Q: What surface does this minibinder cover on its target, an EVE domain-containing protein?
The target sequence is: MAYWLMKSEPEAYSWEQLVKDGSTEWDGVRNNAARLHLKAMVPGDQALFYHSGDARAVVGIMEISRGPQADGADGQWVSVQVKPVAPLAKPVTLKEMKAEPRLAEMQMIRQSRLSVSPVTDAEWAVLTGLAKG
The starting binder is: GRQELKEALARVKELKRQLKREKKEVIKREQEVTEEKVAAAKAGGREGIRRALRLAAEVEGLLALNDQLDAALGVLDKMQDALEDALEQ

In silico complex, binder last:
């Protein structure tokens, strides 16, 4: 099982909307590095749902419910299906994440424009620990 | 002063929203053009292949524009960070 972080604008698709829908296709990713991360996902992997825009915080945990398949007509790009697992007890803001030395090498912090990135087991434990408050 | 920093931050956030809307439209258009490209290639013949090549060039342009929008959004993210840091002082 691997861990990920995936960014969404809450005005476009929020954590609350994912909970209401029960699942969604995580599509429209057109960055090559993010595409490679999506292609590495398998069902049962977990991901942090990160609200970008003004919120800039991790708000929930979701699960990859279906692995990568074509996103578009010619197969160059991929999407995965996700479903919600649980909200975080407390959102973890980007400011809190940047203040935490154990997350300094986290790929989302080092490459802030990447909408899909891996999270190590150690980083996941730190971040979910921050969420308990 | 502090008021000018707040106004700059608001403008950066609004410009980010504008670029994100453009990015969404670019991706939607890329998906539509890709569908037309595949259909033209499947239809075949000289006209189908010629149309598919034209549409492939359009797809490449849309993906390049998406990359440029991402780069601009990255610059705006850094500006937002700097302005927020300045307002905390």
């Amino acid at each position: 099982m691997a861990y990920w972080l995936m960014k969404s604008e809450p005005e476009a698709y929020s954590w609350e909307q994912l909970v209401k829908d029960g699942s969604t296709e995580w599509d429209g990713v057109r960055n090559n590095a993010a595409r490679l991360h999506l292609k590495a996902m398998v069902p049962g992997d977990q991901a942090l749902f990160y609200h970008s825009g003004d919120a800039r915080a991790v708000v929930g945990i979701m699960e990859i419910s279906r692995g990568p398949q074509a996103d578009g007509a010619d197969g160059q790009w991929v999407s995965v299906q996700v479903k919600p697992v649980a909200p975080l007890a407390k959102p973890v803001t980007l400011k809190e994440m940047k203040a935490e030395p154990r997350l300094a090498e986290m790929q989302m912090i080092r490459q802030s424009r990447l909408s899909v990135s891996p999270v190590t087991d150690a980083e996941w434990a730190v971040l979910t620990g921050l969420a308990k408050g | 002063g502090r008021q000018e920093l707040k106004e700059a931050l608001a403008r950066v956030k609004e410009l980010k929203r504008q670029l994100k809307r453009e990015k969404k439209e670019v991706i939607k258009r890329e998906q539509e053009v890709t569908e037309e490209k595949v259909a033209a290639a499947k239809a075949g013949g000289r006209e189908g292949i010629r149309r598919a090549l034209r549409l492939a060039a359009e797809v490449e342009g849309l993906l390049a524009l998406n990359d440029q929008l991402d780069a601009a959004l990255g610059v705006l993210d850094k500006m937002q960070d700097a302005l927020e840091d300045a307002l905390e002082q």

A: Mostly loops. The binder's first helix runs along loops bearing target Glu9, Gly28, Arg30, Asp54, Ala73 and Asp74. Its second helix sets Leu63 against target Arg30 and Trp77, and turns acidic side chains toward target Arg56, on a strand, and the helical Lys95 and Lys98. Every structure and binding effect described here is computed, not measured.

Q: Taking that binder as the current lead, what does E84R do in the second helix?

A: It is predicted to impair binding. Binder Glu84 forms a salt bridge with target Arg56. Arginine pairs with target Asp54 instead, but brings a positive charge close to Arg56, and the new pair probably cannot offset trading attraction for repulsion.

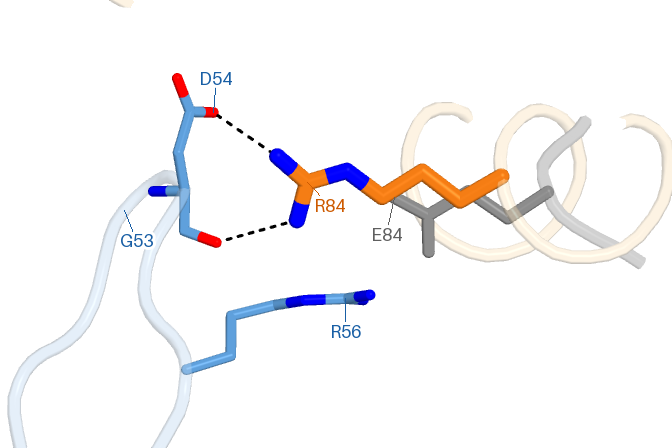
E84R beside target Gly53, Asp54 and Arg56, with the old side chain gray, the new one orange and target residues blue. Each close-up shows one of several predicted models, with close polar atoms joined by dashes; the text counts only contacts that most of the models share.

Q: And V38R, in the first helix?

A: The modelled interaction gets much weaker. Binder Val38 rests against target Ala73 and Asp74. The mutant cannot be placed reliably on the target, so a poor fit for the long, charged arginine is only an inference.

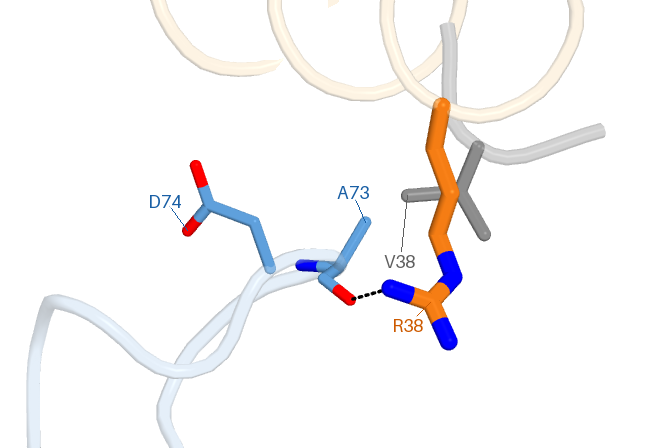
V38R with target Ala73 and Asp74.

Q: How does K24R fare in the same helix?

A: The calculation favors it, and this mutant becomes the current lead. Binder Lys24 has no consistent partner, whereas arginine brushes target Glu9 and Ala12. Its broader charged tip may reach that loop more easily, though such light contact is a thin explanation.

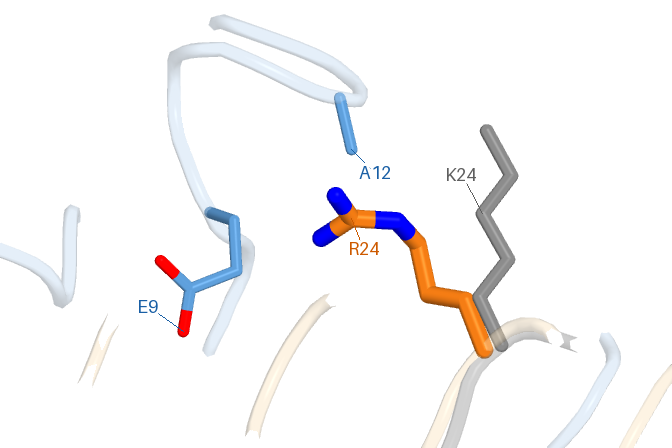
K24R near target Glu9 and Ala12.

Q: Back at position 38, what about V38W?

A: It is disfavored by the calculation. Tryptophan lies against target Ala73 and Asp74 just as valine does, so the contacts do not explain the loss. Together with the arginine mutant, it suggests that this position suits a compact side chain.

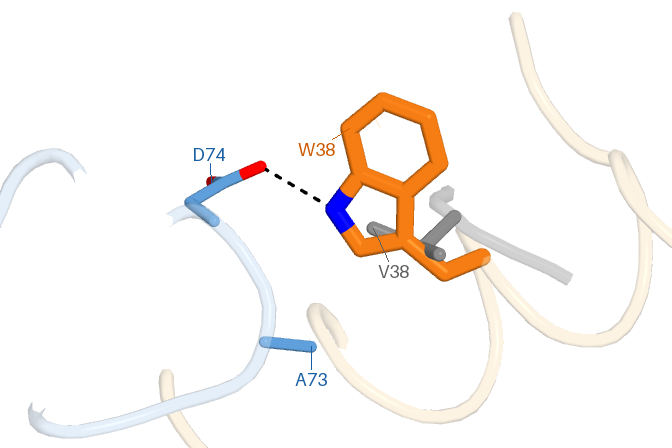
V38W alongside target Ala73 and Asp74.

Q: What happens with I27A in the first helix?

A: Predicted binding is severely impaired. Binder Ile27 nestles against target Gly28 and Arg30, and alanine keeps neither contact. Elsewhere, binder Arg17 loses its salt bridge to target Asp54, and binder Glu30 its packing against target Arg30. Isoleucine's bulk may therefore help seat the whole helix.

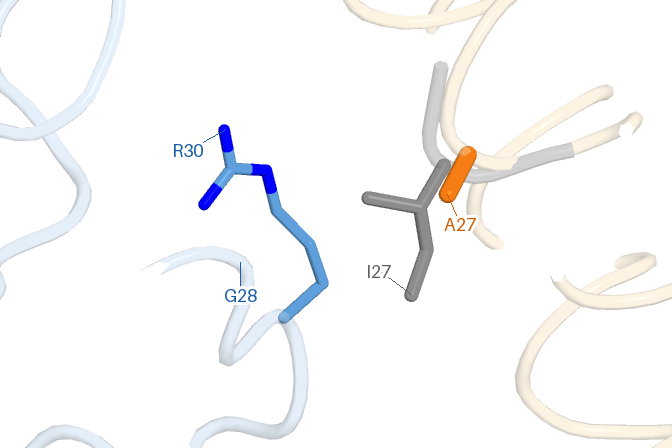
I27A with target Gly28 and Arg30.

Q: Further along that helix, what does T34Y do?

A: It makes the modelled interaction far weaker. Binder Thr34 sits against target Ala73 and Asp74, a helical turn from binder Val38. With tyrosine, no dependable bound arrangement emerges, perhaps because the helix passes too close to this loop to admit a ring.

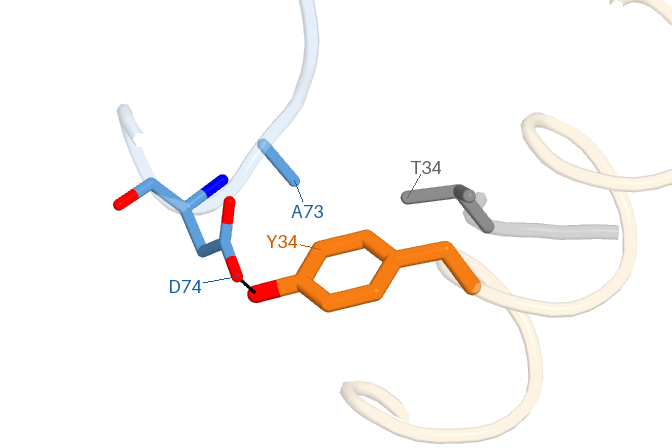
T34Y beside target Ala73 and Asp74.

Q: And E30W, one turn back?

A: The calculation strongly disfavors it. Binder Glu30 both lies along target Arg30 and pairs with its charge. Tryptophan removes the acid and adds bulk, and either could matter, since the mutant complex is too uncertain to interpret.

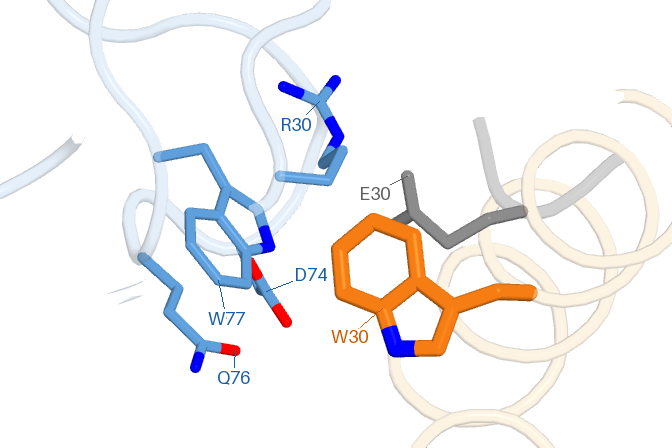
E30W among target Arg30, Asp74, Gln76 and Trp77.

Q: What if position 24 changes again, with R24W?

A: The modelled interaction weakens, so the binder keeps Arg24. Tryptophan gives up the light contacts with target Glu9 and Ala12 and establishes no lasting replacement. Size alone apparently does not account for arginine's advantage, which may combine reach with charge.

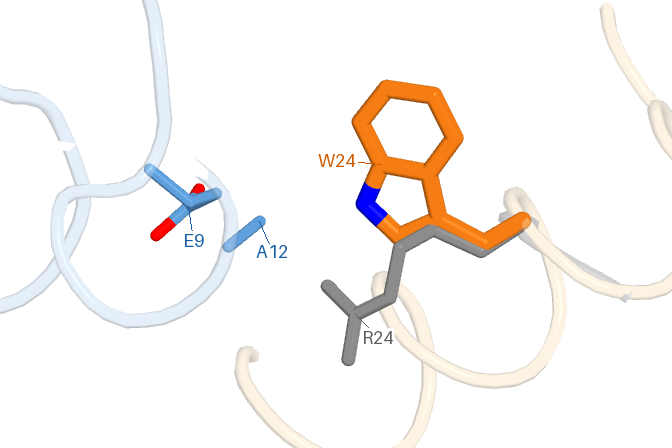
R24W near target Glu9 and Ala12.

Q: How does I27T compare with the current lead?

A: It is predicted to impair binding greatly. Threonine still meets target Gly28 and Arg30, so the contact partners alone do not explain the drop. It is branched like isoleucine but smaller and polar. Considered alongside alanine, it points to a need for ample nonpolar surface here.

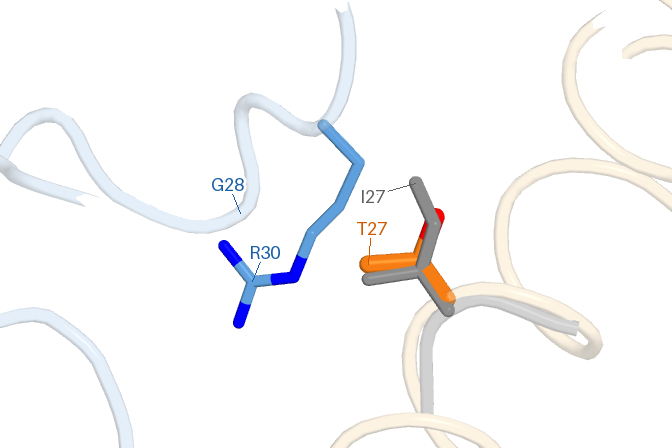
I27T alongside target Gly28 and Arg30.

Q: What about E30D?

A: This mutation is disfavored by the calculation. Aspartate keeps the salt bridge with target Arg30 but, being one methylene shorter, no longer lies along that residue. Binder Gln31 gains a hydrogen bond to target Asp71, evidently without compensating. Glutamate's length seems to count as well as its charge.

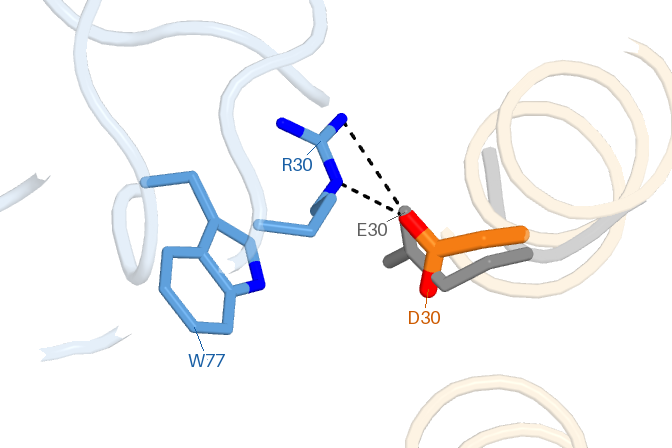
E30D with target Arg30 and Trp77.

Q: Over in the second helix, what does N66Y do?

A: The modelled interaction becomes much weaker. Binder Asn66 only grazes target Arg30, while tyrosine presses against it, and binder Asp70 gains a salt bridge with target Arg113. Those gains leave the result unexplained, although the ring might crowd an arginine that several binder residues already share.

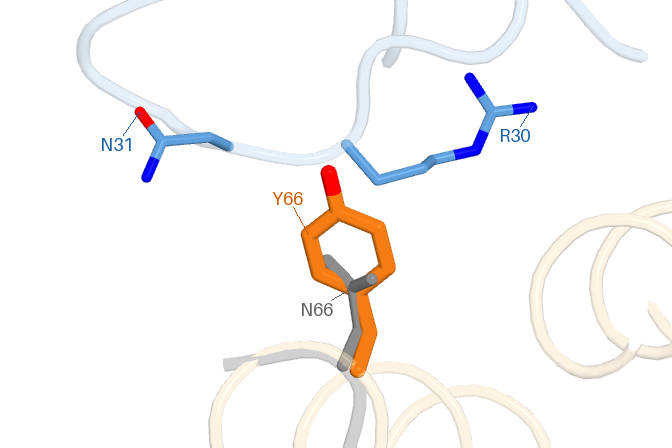
N66Y beside target Arg30 and Asn31.

Q: And T34L, in the first helix?

A: It is heavily disfavored by the calculation. Threonine's fit against target Ala73 and Asp74 gives way to a complex with no trustworthy geometry. Leucine and tyrosine are both larger than threonine, so limited room is a plausible common cause.

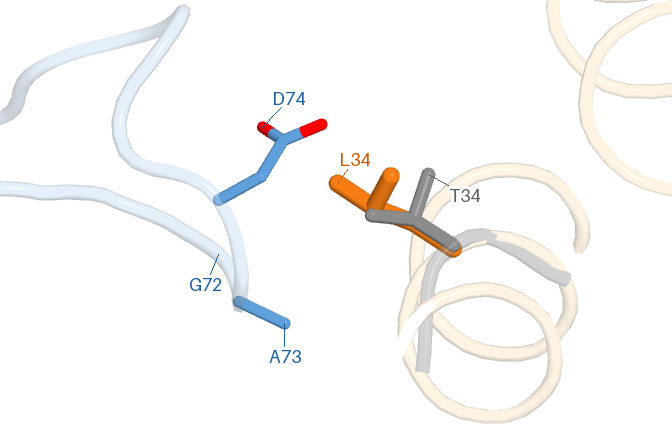
T34L with target Gly72, Ala73 and Asp74.

Q: What comes of K37M, a turn further on?

A: It is expected to impair binding. Binder Lys37 forms a salt bridge with target Asp74. Methionine is similarly long and flexible but uncharged, and merely skims that aspartate, which suggests that the positive charge is what contributes.

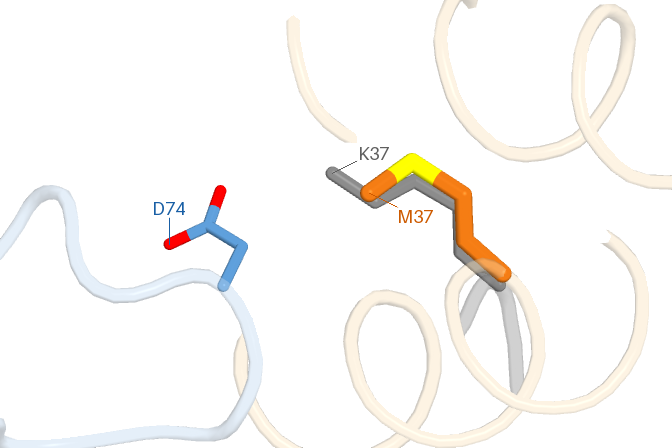
K37M next to target Asp74.

Q: How about Q31Y, also in the first helix?

A: The modelled interaction gets stronger, making K24R/Q31Y the current lead. Binder Gln31 has only glancing contact with target Gly28, Arg30 and Asp71. Tyrosine settles against all three and Gly72, and hydrogen bonds to Asp71 and the backbone of Gly28. Glycines leave the backbone accessible, which probably suits a flat ring with a polar tip.

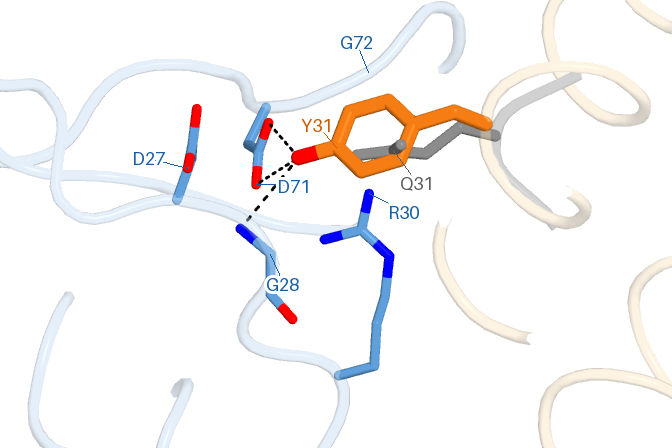
Q31Y among target Asp27, Gly28, Arg30, Asp71 and Gly72.

Q: What does A82E do in the second helix?

A: Predicted binding is essentially unchanged, and the mutation is not kept. Neither alanine nor glutamate holds a contact with the target here. Binder Lys37 gains some packing against target Asp74, with no evident benefit.

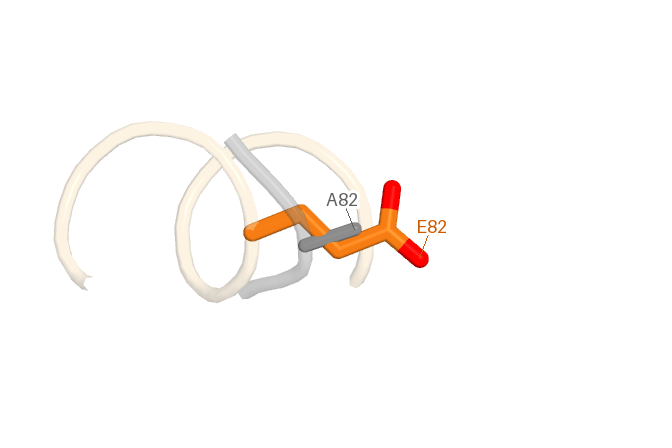
A82E, with no target residue close enough to be drawn.

Q: And K20Y, in the first helix?

A: It is predicted to improve binding and joins the current lead. Binder Lys20 rests against target Glu9 and forms a salt bridge with it. Tyrosine forfeits the bridge but covers both Glu9 and target Gly53. Nearby, binder Lys13 now meets target Asp54, while binder Lys16 leans on Gly53 and hydrogen bonds to its backbone. The wider contact plausibly outweighs the lost charge pair.

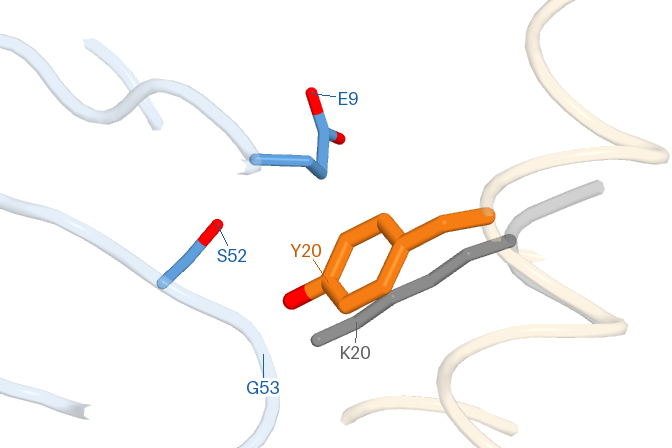
K20Y beside target Glu9, Ser52 and Gly53.

Q: What happens with Y31R?

A: The modelled interaction stays about level, so the binder keeps Tyr31. Arginine exchanges the ring's packing and hydrogen bonds for salt bridges with target Asp27 and Asp71, while approaching the positive target Arg30. Binder Gln80 also gains a hydrogen bond to the backbone of target Asp54. Gains and losses appear to cancel.

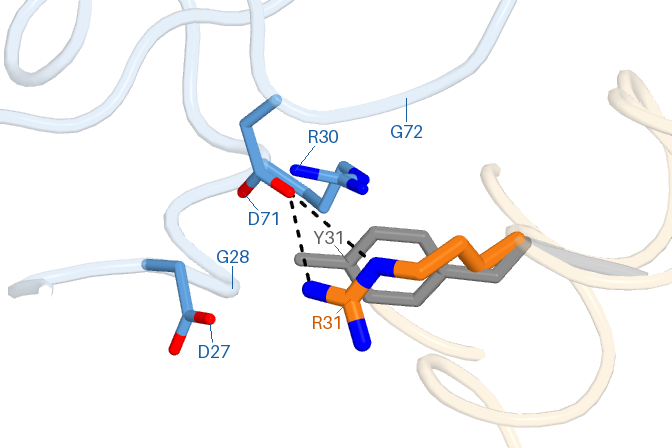
Y31R among target Asp27, Gly28, Arg30, Asp71 and Gly72.

Q: Which design ranks highest overall?

A: The K20Y/K24R/Q31Y mutant, whose interface is confidently predicted and whose modelled interaction is far stronger than the starting binder's.
Its sequence is: GRQELKEALARVKELKRQLYREKREVIKREYEVTEEKVAAAKAGGREGIRRALRLAAEVEGLLALNDQLDAALGVLDKMQDALEDALEQ

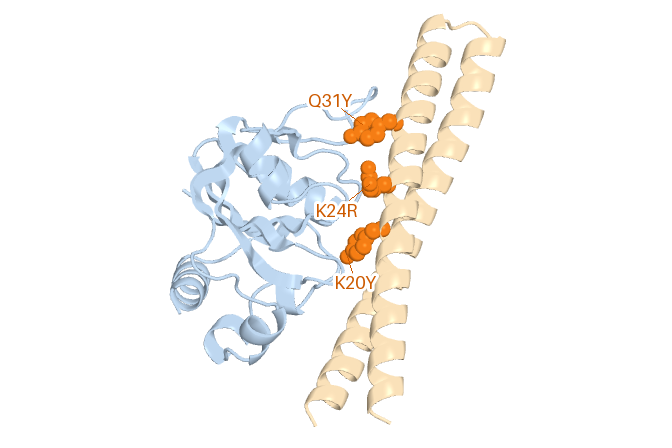
The whole final complex, with the target pale blue, the binder pale orange and the side chains of K20Y/K24R/Q31Y as orange spheres.

Q: So what does this target want from a binder?

A: The predictions favor a first helix fitted closely to the target's loops. Around target Gly28 and Arg30, that means nonpolar bulk from binder Ile27, a full-length acid at Glu30, and tyrosine at position 31, where arginine does about as well. At target Ala73 and Asp74, they prefer the binder's compact Thr34 and Val38, with a positive Lys37. Near target Glu9, they favor binder Tyr20, which extends to target Gly53, and the long, charged Arg24.

On the second helix, the favored design faces target Arg56 with binder Asp77, Asp81 and Glu84, though only Glu84 is tested by mutation. The calculations argue against reversing that charge, enlarging binder positions 34 or 38, shrinking 27, shortening or replacing the acid at 30, neutralizing 37, and placing tryptophan at 24 or tyrosine at 66. Rings are favored at 20 and 31, where they can lie across glycine-bearing loops.